What does the binder have to cover here? Mostly a greasy surface with charged residues around its rim: two target strands that offer their backbone edges, and beside them a hydrophobic patch built from helix and loop residues. The target is a DNA 3'-5' helicase from Boletales, or perhaps one domain of it. The structures and binding effects discussed here all come from computation; nobody has measured them.

Target sequence: MSSRQNVIPSIDEISATVYSTFRFQPCPWQIRSARAQLEAKDVITISPTGSGKTLCFWIPLLFHNRVMILITPLNILGDKNVDELKDINIPAICLKAKSATDKAFKDIAAAKYRVIIVSPERVLSDKRFDILWAN

Starting binder, the first current lead: QSSSKSDINFVLLLELPPHISVKDVARIFRKALGIDDDDDDDGVVDLSALSVRKKLRAARAIISLEDFLKSVSDDEDVLDEIEELLEKLLSQ

Predicted structure:
């Protein structure tokens, strides 16, 4: 009826859930980035090097079942982050040359993954990503 | 029949050396992308109003910026160079 997609957890709710899940207190910028994503916004998240950047990407996944396409150089995030997400029962895929197959895109279209990690170069060069934007 | 938007969040990541202001770089991105929003005090740039093409140009600009930042010395002030680079890459 009204803009119901705005059921956004409070700062305190986010902090408590993150602490119970990861045993870590999120910084204010991590909370703000997570809240923007929970509001279904598309974002650039800018952070200082070494500031625990991965946490801000995982926080929204604790509160909803939306799919995240995380576009980042793969020297920053990759297969070990997929393994970390698997450990908390969040299916993810990192798309590299060897894994960016027709089957992988079929699985993505079938909503088998909550997180898709991919480089900007691959997103820009592979037309199979167009199915993600068309809707 | 439009399905509901597929519930996909487009998320770009940029890391900065600690001596470079996150707020200033966010402001530069908003300016270069033509974004007029009222939440401008953090390291979050809202791309939602942009076309997919412009979002992807932002992704390419991040590659170039990160390559530039690899050559920046500790304590080197390069905010003007960052602004020049992003305006070059994102202005049409």
């Amino acid at each position: 009826m009204s803009s119901r997609q705005n059921v956004i957890p409070s700062i305190d709710e986010i902090s408590a859930t993150v602490y119970s899940t990861f045993r870590f207190q999120p910084c204010p910028w991590q909370i703000r980035s997570a809240r923007a994503q929970l509001e279904a916004k598309d974002v650039i998240t800018i952070s200082p090097t070494g500031s625990g950047k991965t946490l801000c990407f995982w926080i929204p996944l604790l509160f909803h079942n939306r799919v995240m396409i995380l576009i980042t150089p793969l020297n920053i995030l990759g297969d070990k982050n997929v393994d970390e997400l698997k450990d908390i029962n969040i299916p993810a895929i990192c798309l590299k040359a060897k894994s960016a197959t027709d089957k992988a895109f079929k699985d993505i279209a079938a909503a088998k993954y909550r997180v898709i990690i991919v480089s900007p170069e691959r997103v820009l060069s592979d037309k199979r990503f167009d199915i993600l934007w068309a809707n | 029949q439009s399905s509901s938007k597929s519930d996909i969040n487009f998320v770009l990541l940029l890391e900065l050396p600690p001596h470079i202001s996150v707020k200033d770089v966010a402001r530069i991105f908003r300016k270069a992308l033509g974004i007029d929003d009222d939440d401008d005090d953090d390291g979050v740039v809202d791309l939602s109003a942009l076309s997919v093409r412009k979002k992807l140009r932002a992704a390419r600009a991040i590659i170039s910026l990160e390559d530039f930042l690899k050559s920046v010395s500790d304590d080197e002030d390069v905010l003007d160079e960052i602004e020049e680079l992003l305006e070059k890459l994102l202005s049409q």

How does this 92-residue binder sit on that surface? In the model, its first strand, residues 8 to 16, forms backbone hydrogen bonds with the target around Val43 to Thr49 on one side and Val67 to Ile71 on the other. Its second helix lies near the target's Leu124 and Trp133, and a loop and short strand, residues 42 to 48, reach the target's Arg32 and Asp42.

## L16R and A59G

Can I order the L16R, A59G mutant without worrying about losing binding? No, predicted binding drops a long way, and the current lead stays. Leu16, at the end of the first strand, packs against the target's Ile46; Ala59, on the second helix, makes only slight contact with Ile71 and Pro120. The mutant has no reliable modelled placement, so its new contacts can't be read. A charged arginine facing Ile46 may be part of the trouble, but the two mutations come together.

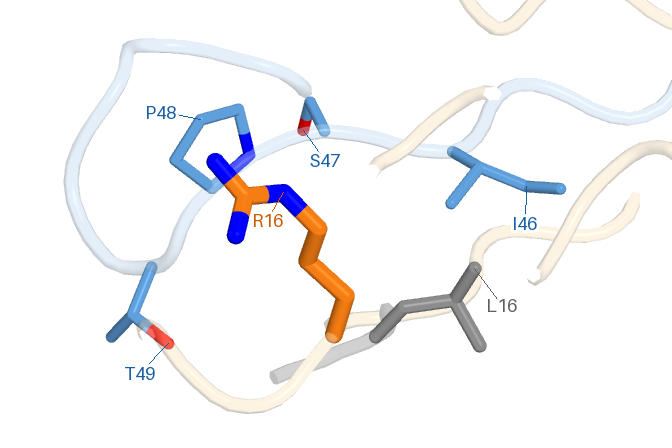
L16R in orange over the old side chain in gray, with the target's Ile46, Ser47, Pro48 and Thr49 in blue. In every panel, a dashed line is a polar contact in that particular model; the discussion ignores those that don't recur across predictions.

## K5R and E15D

How should the K5R, E15D mutant rank against the current lead in binding the target? About level, by prediction, so the lead stays. In the loop before the strand, Arg5 gains a hydrogen bond to the target's Asn135, which Lys5 barely reaches. On the strand, Asp15 keeps Glu15's salt bridge with the target's Lys53. That probably explains the small effect: the negative charge survives the shortening.

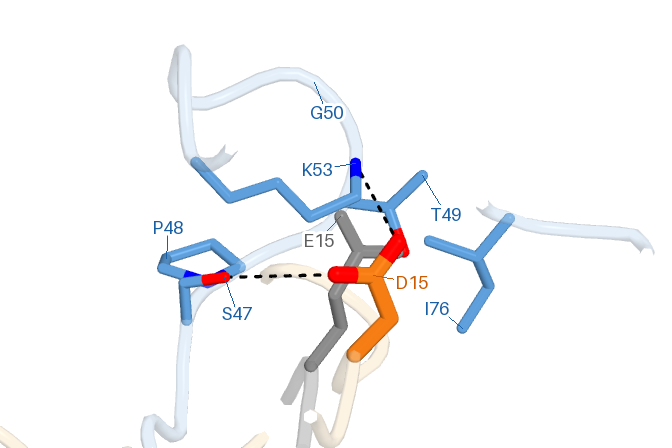
E15D near the target's Ser47, Pro48, Thr49, Gly50, Lys53 and Ile76.

## L33V and L56M

May I ask whether L33V with L56M is bad news for the binder? Neither bad nor good: predicted binding is about the same, and the lead is unchanged. Residue 33, on the first helix, has no steady target contact in either form. On the second helix, Leu56 packs on the target's Leu124, while Met56 also reaches Ile71, Val123 and Trp133. One nonpolar side chain replaces another, and the wider contact brings no predicted gain.

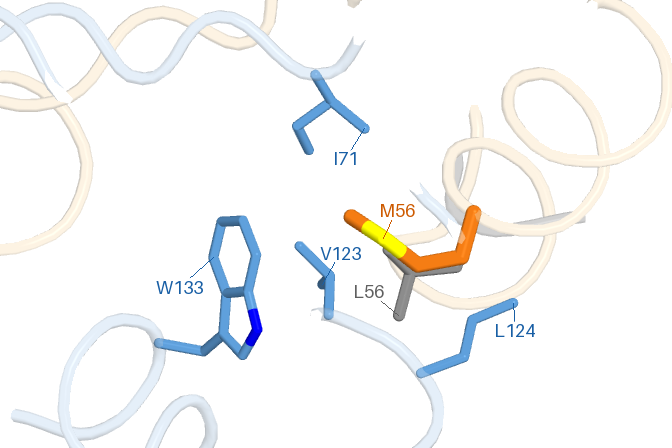
L56M near the target's Ile71, Val123, Leu124 and Trp133.

## N9P, L13D and D41A

Can I order N9P, L13D and D41A together and keep my binding? Probably not; the mutant is predicted to bind worse, and the lead stays. Asn9, on the strand, loses its hydrogen bonds with the target's Gln37, Lys41, Val67 and Ile69 when it becomes proline. Asp13 gives up some packing but gains a salt bridge with Lys53. Residue 41, in a loop, touches nothing steadily. Proline has no backbone N–H to offer, a likely part of the loss, though the trio can't be separated.

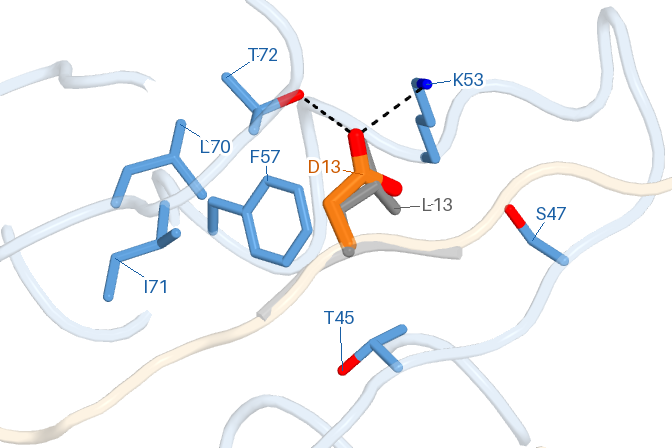
L13D near the target's Thr45, Ser47, Lys53, Phe57, Leu70, Ile71 and Thr72.

## V52I, A59I and R60Q

Where does the V52I, A59I, R60Q mutant rank against the current lead? Far above it, by prediction, so all three mutations carry forward in a new lead. All sit on the second helix. Ile52 still packs on the target's Trp133, and Gln60 still packs on Leu124. The clearest change is at 59, where a small alanine with faint contacts becomes an isoleucine packed on Ile71, Pro120, Leu124 and Trp133. Added nonpolar bulk plausibly helps, but the gain belongs to the trio.

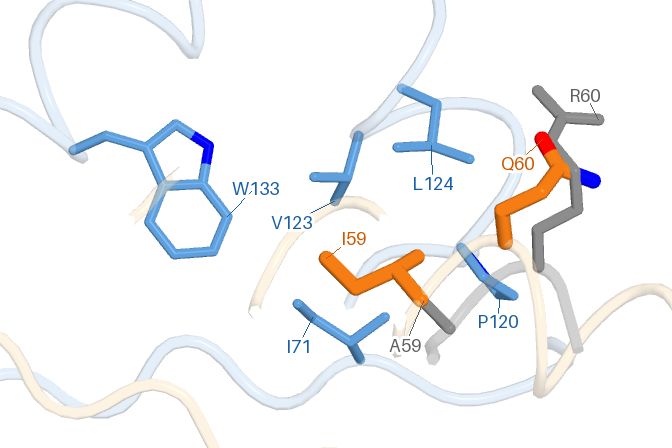
A59I and R60Q near the target's Ile71, Pro120, Val123, Leu124 and Trp133.

## F10Y, F29Y and I59V

Are F10Y, F29Y and I59V bad news for binding? Neither bad nor good; the prediction is about level, and the lead stays. Tyr10, on the strand, loses packing on the target's Leu132 but gains hydrogen bonds to the backbone of Leu132 and Trp133. Tyr29, on the first helix, still packs on Ile44. Val59 lets go of Trp133 yet keeps Ile71, Pro120 and Leu124. Each replacement keeps its aromatic or nonpolar character, which may be why little changes.

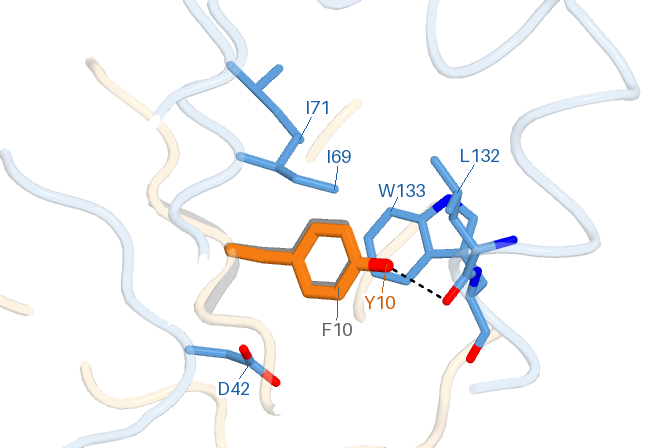
F10Y near the target's Asp42, Ile69, Ile71, Leu132 and Trp133.

## E15N, D42Y and G43I

Can I order E15N, D42Y and G43I without worry? No, a large predicted loss follows, and the lead stays. Asn15 has no charge, so the salt bridge with the target's Lys53 goes, though a hydrogen bond to Ser47 appears. In the loop, Tyr42 swaps a salt bridge with the target's Arg32 for a hydrogen bond to its backbone. Ile43 loses Gly43's backbone bond with Ile46. Losing two charge pairs may contribute; which mutation matters most is unknown.

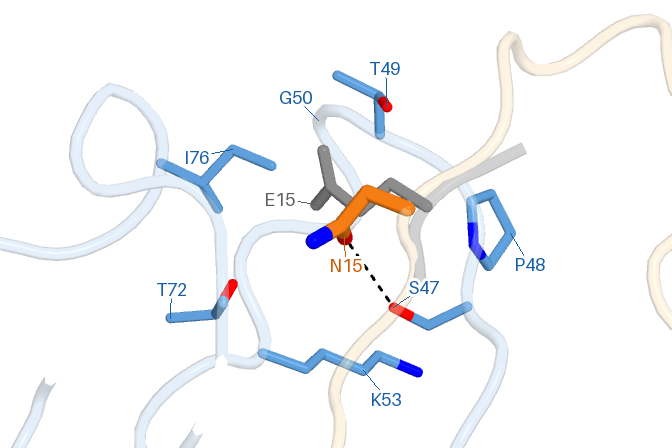
E15N near the target's Ser47, Pro48, Thr49, Gly50, Lys53, Thr72 and Ile76.

## L12Q and L14F

How does the L12Q, L14F mutant rank against the current lead? Far below it, by prediction, so the lead stays. Both residues are mid-strand, and both keep their backbone bonds to the target. Phe14 also still packs on Ile46, as Leu14 does. Gln12, however, loses Leu12's packing on Ile44 and Ile71. A polar side chain in a greasy spot is the likelier culprit, though the pair is judged together.

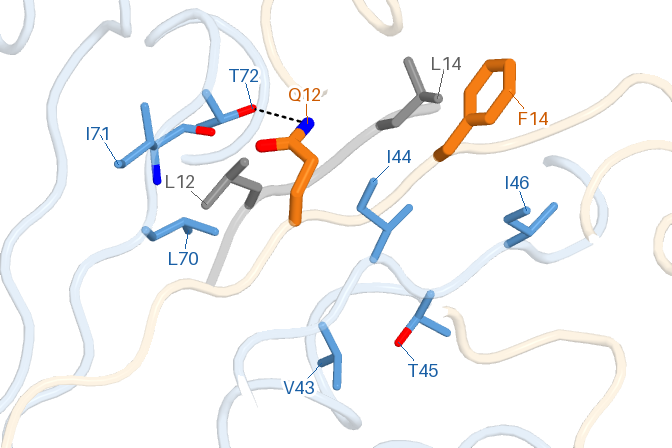
L12Q and L14F near the target's Val43, Ile44, Thr45, Ile46, Leu70, Ile71 and Thr72.

## L12K, E15D and D41E

Would L12K, E15D and D41E be bad news? Yes, seriously so by prediction, and the lead stays. Lys12 keeps the strand's backbone bonds but, like glutamine there, loses the packing on the target's Ile44 and Ile71. Asp15 this time loses the salt bridge with Lys53 and bonds to Ser47 instead. Residue 41 has no steady contact before or after. Placing a charge against two isoleucines is a plausible cause, not an isolated one.

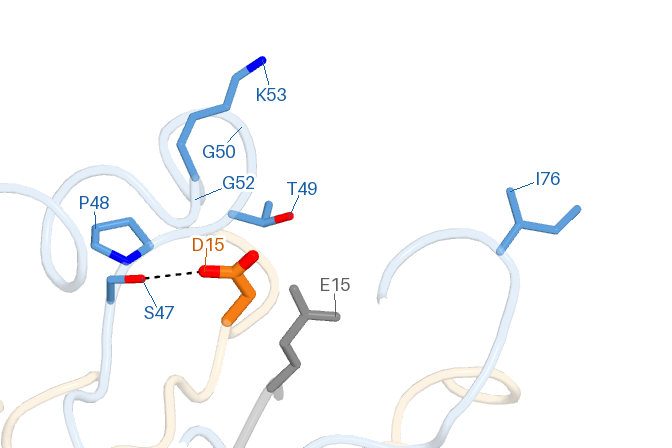
E15D near the target's Ser47, Pro48, Thr49, Gly50, Gly52, Lys53 and Ile76.

## E15Q, V45I and I59L

Can E15Q, V45I and I59L be ordered safely? No, predicted binding is worse, and the lead stays. Gln15 loses the salt bridge with the target's Lys53 because it is uncharged. Ile45, on the second strand, keeps its backbone bond with Ile44 and packs on it too. Leu59 trades Trp133 for Val123. The lost charge pair and the lost tryptophan contact are both candidates, and nothing here separates them.

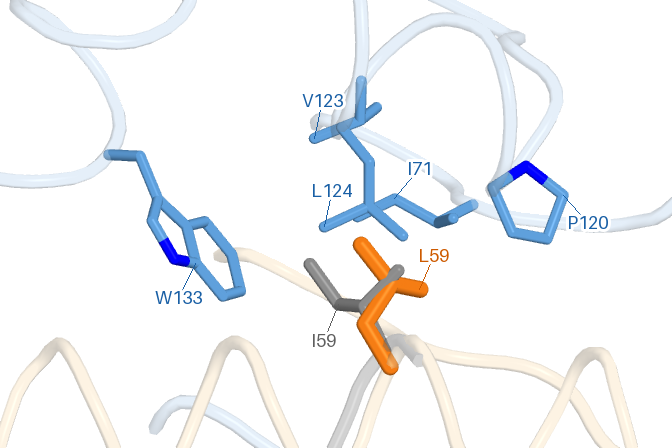
I59L near the target's Ile71, Pro120, Val123, Leu124 and Trp133.

## L16V, V22P and D42G

Where should the L16V, V22P, D42G mutant rank? Level with the current lead, by prediction, so the lead stays. Val16 keeps every contact of Leu16, including the packing on the target's Ile46. Pro22, on the first helix, still packs on Ile46, Ser47 and Pro48. Gly42 has no side chain to hold the target's Arg32, so that salt bridge disappears, apparently at little net cost in this company.

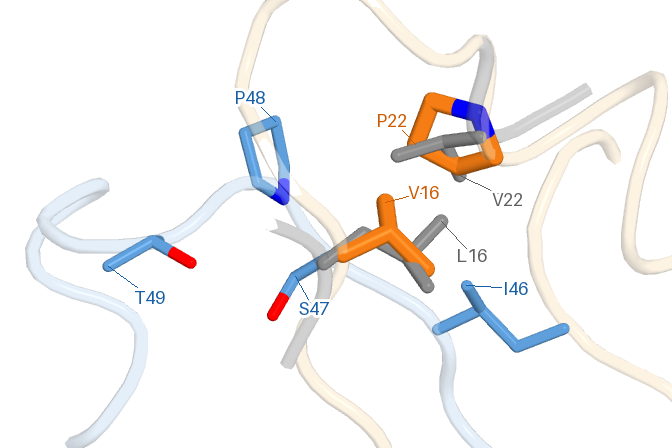
L16V and V22P near the target's Ile46, Ser47, Pro48 and Thr49.

## L47N and K55Q

Is L47N with K55Q bad news? Neither bad nor good; predicted binding holds about level, and the lead stays. In the loop, Asn47 gives up packing on the target's Ile44 but gains a hydrogen bond to the backbone of Val43. On the second helix, Gln55 still packs on the target's Asp42 and Trp133 but, being neutral, loses the salt bridge with that aspartate. The new hydrogen bond may offset some of the loss.

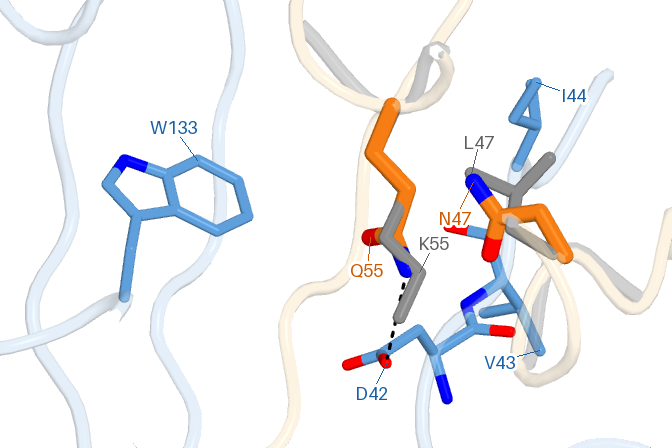
L47N and K55Q near the target's Asp42, Val43, Ile44 and Trp133.

## N9K, E15H and L47N

Can I order N9K, E15H and L47N without losing binding? By prediction, yes: it stays about the same, and so does the lead. Lys9 keeps the strand's backbone bonds with the target's Val67 and Ile69, unlike proline, and its side chain bonds to the backbone of Gln37, Ala40 and Lys41. His15 loses the salt bridge with Lys53. Asn47 repeats its earlier exchange. Keeping the backbone pairing at 9 may matter more than which polar side chain sits there.

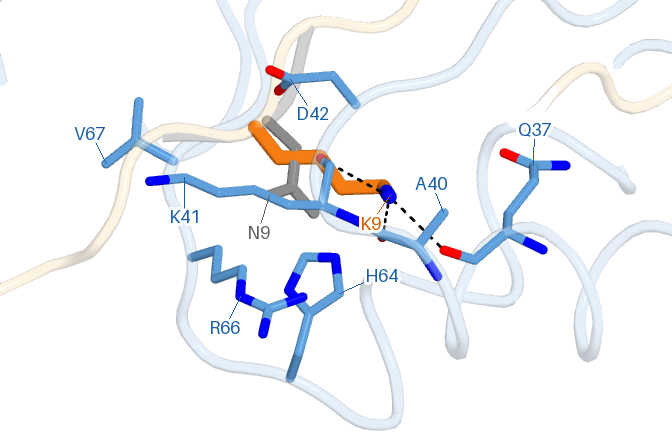
N9K near the target's Gln37, Ala40, Lys41, Asp42, His64, Arg66 and Val67.

## V11M, L12Y and L14V

How does the V11M, L12Y, L14V mutant rank against the current lead? Far below, by prediction, so the lead stays. All three lie on the first strand. Met11 loses Val11's backbone bonds with the target's Ile69 and Ile71. Tyr12 again loses packing on Ile44 and Ile71, finding Thr72 instead. Val14 keeps its contacts. Tyrosine is larger and more polar than leucine, so a poor fit at 12 is plausible, but Met11 may share the blame.

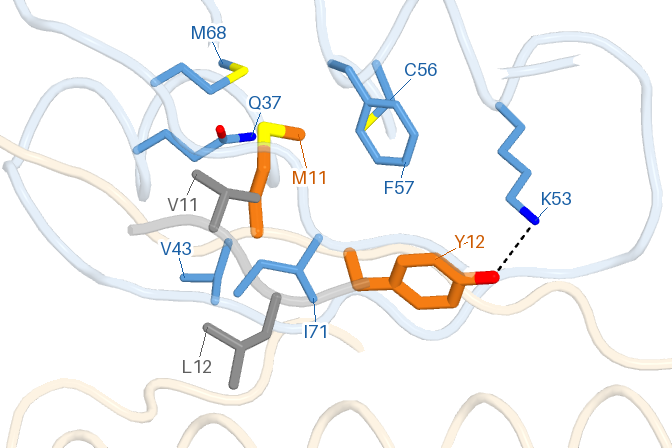
V11M and L12Y near the target's Gln37, Val43, Lys53, Cys56, Phe57, Met68 and Ile71.

## F10Y, L16E and L56F

Are F10Y, L16E and L56F bad news? Yes, with a large predicted loss; the lead stays. Tyr10 keeps most of its contacts, and an earlier mutant carrying it held level. Phe56 exchanges the target's Leu124 for Val123 and keeps Trp133. Glu16 gains hydrogen bonds to Thr49 but loses the packing on Ile46. A charge in place of a greasy side chain there is the leading suspect, not a proven one.

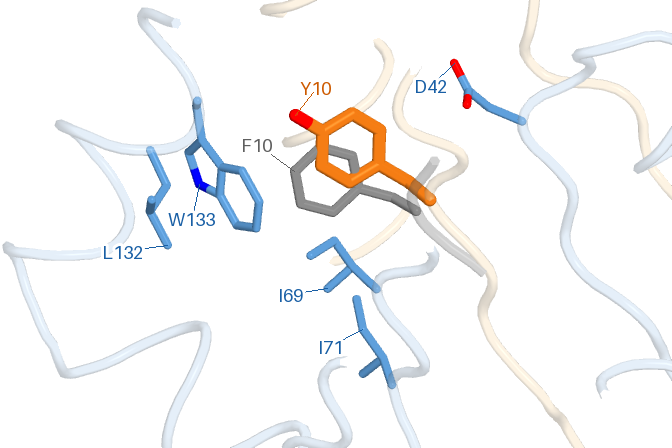
F10Y near the target's Asp42, Ile69, Ile71, Leu132 and Trp133.

## V22S, V25L and L47F

Can I order V22S, V25L and L47F with confidence? No, predicted binding falls far, and the lead stays. Small, polar Ser22 keeps the target's Ile46 but loses Ser47 and Pro48. Leu25, also on the first helix, gains packing on Ile46, and Phe47 keeps all of Leu47's contacts. The lost packing at 22 may contribute, yet these modest changes don't fully explain so large a drop.

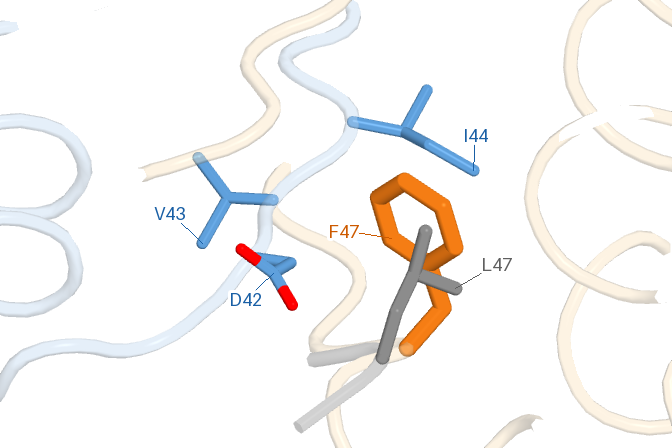
L47F near the target's Asp42, Val43 and Ile44.

## L16V and D40E

Where does the L16V, D40E mutant rank? Above the current lead, by prediction, so both mutations carry forward in a new lead. Val16 again keeps all of Leu16's contacts with the target's Ile46, Ser47 and Thr49. Glu40, in a loop, has no steady contact, just like Asp40. Nearby, Val25 now packs on Ile46. The contacts offer no firm reason for the gain, and neither mutation can claim it alone.

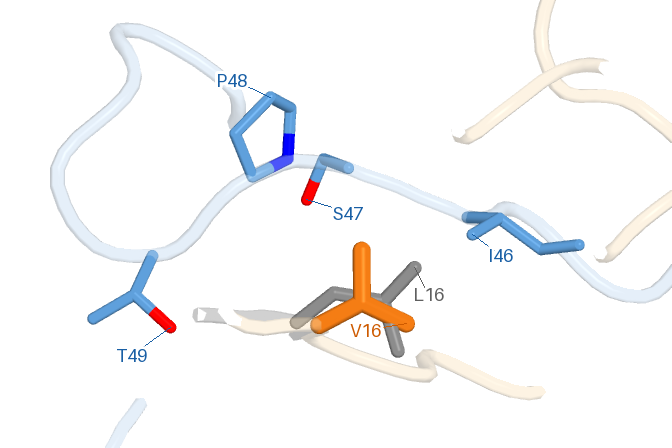
L16V near the target's Ile46, Ser47, Pro48 and Thr49.

## L13D and V44I

Is L13D with V44I bad news for the binder? Neither bad nor good; predicted binding is about level, and the lead stays. On the first strand, Asp13 loses packing on the target's Ile76 but gains a salt bridge with Lys53 and a hydrogen bond to Thr72. Ile44, on the second strand, drops Ser33 and gains Thr45. Opposite charges meeting at Lys53 may repay the lost greasy contact.

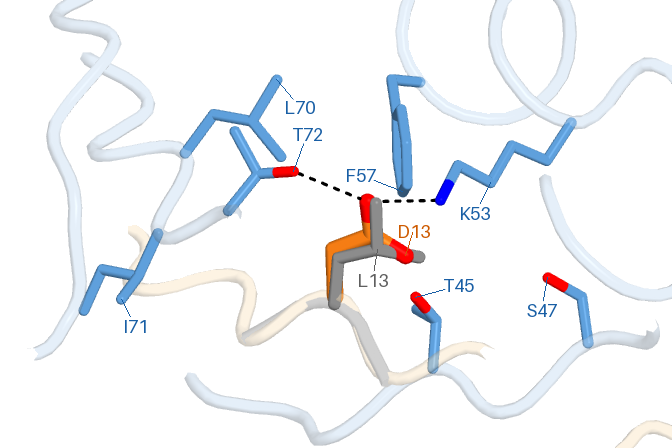
L13D near the target's Thr45, Ser47, Lys53, Phe57, Leu70, Ile71 and Thr72.

## L13P, L14F and L85I

Can L13P, L14F and L85I be ordered without losing binding? Yes, the prediction holds about steady, and the lead stays. Pro13 loses the backbone bond with the target's Ile71, as well as packing on Lys53 and Ile76. Phe14 keeps its backbone bonds but not the packing on Ile46. Residue 85, on the third helix, touches nothing steadily. The contacts alone would suggest a loss, so they don't explain this result.

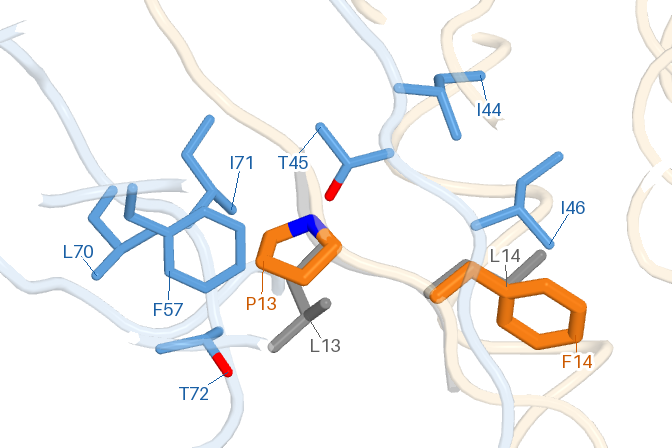
L13P and L14F near the target's Ile44, Thr45, Ile46, Phe57, Leu70, Ile71 and Thr72.

## What this target wants

Which design comes out best? It is the lead carrying V52I, A59I, R60Q, L16V and D40E, predicted to bind far better than the start.

Final binder: QSSSKSDINFVLLLEVPPHISVKDVARIFRKALGIDDDDEDDGVVDLSALSIRKKLRAIQAIISLEDFLKSVSDDEDVLDEIEELLEKLLSQ

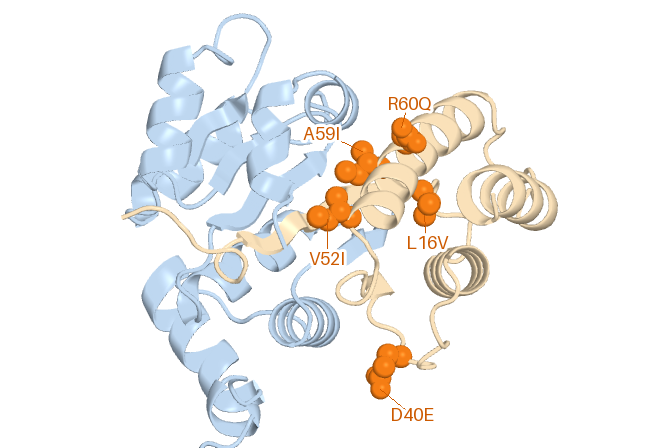
The whole final complex, with the target in pale blue, the binder in pale orange, and the side chains that differ from the start as orange spheres.

So what do the predictions favor? First, a strand that keeps its backbone pairing with the target's two strands, although L13P shows that one lost bond can be tolerated. Position 12 wants a leucine against Ile44 and Ile71: glutamine, lysine and tyrosine all appear in mutants predicted far worse. Position 16 wants a nonpolar side chain on Ile46. Valine serves, while arginine and glutamate both sit in large predicted losses.

On the second helix, position 59 favors a branched, nonpolar side chain near Ile71, Pro120 and Leu124: isoleucine arrives with the largest gain, and valine holds level. Glycine and leucine appear only in losing groups, so their own effects stay uncertain.

Where is there freedom? Position 13 accepts aspartate or proline in level mutants, and 47 accepts asparagine. The salt bridge from Glu15 to Lys53 looks useful but not essential, since histidine also holds level. What should be avoided, then? Above all, polar or charged side chains at 12 and 16. Since most mutations were tested in company, treat each of these as a strong hint, not a settled rule.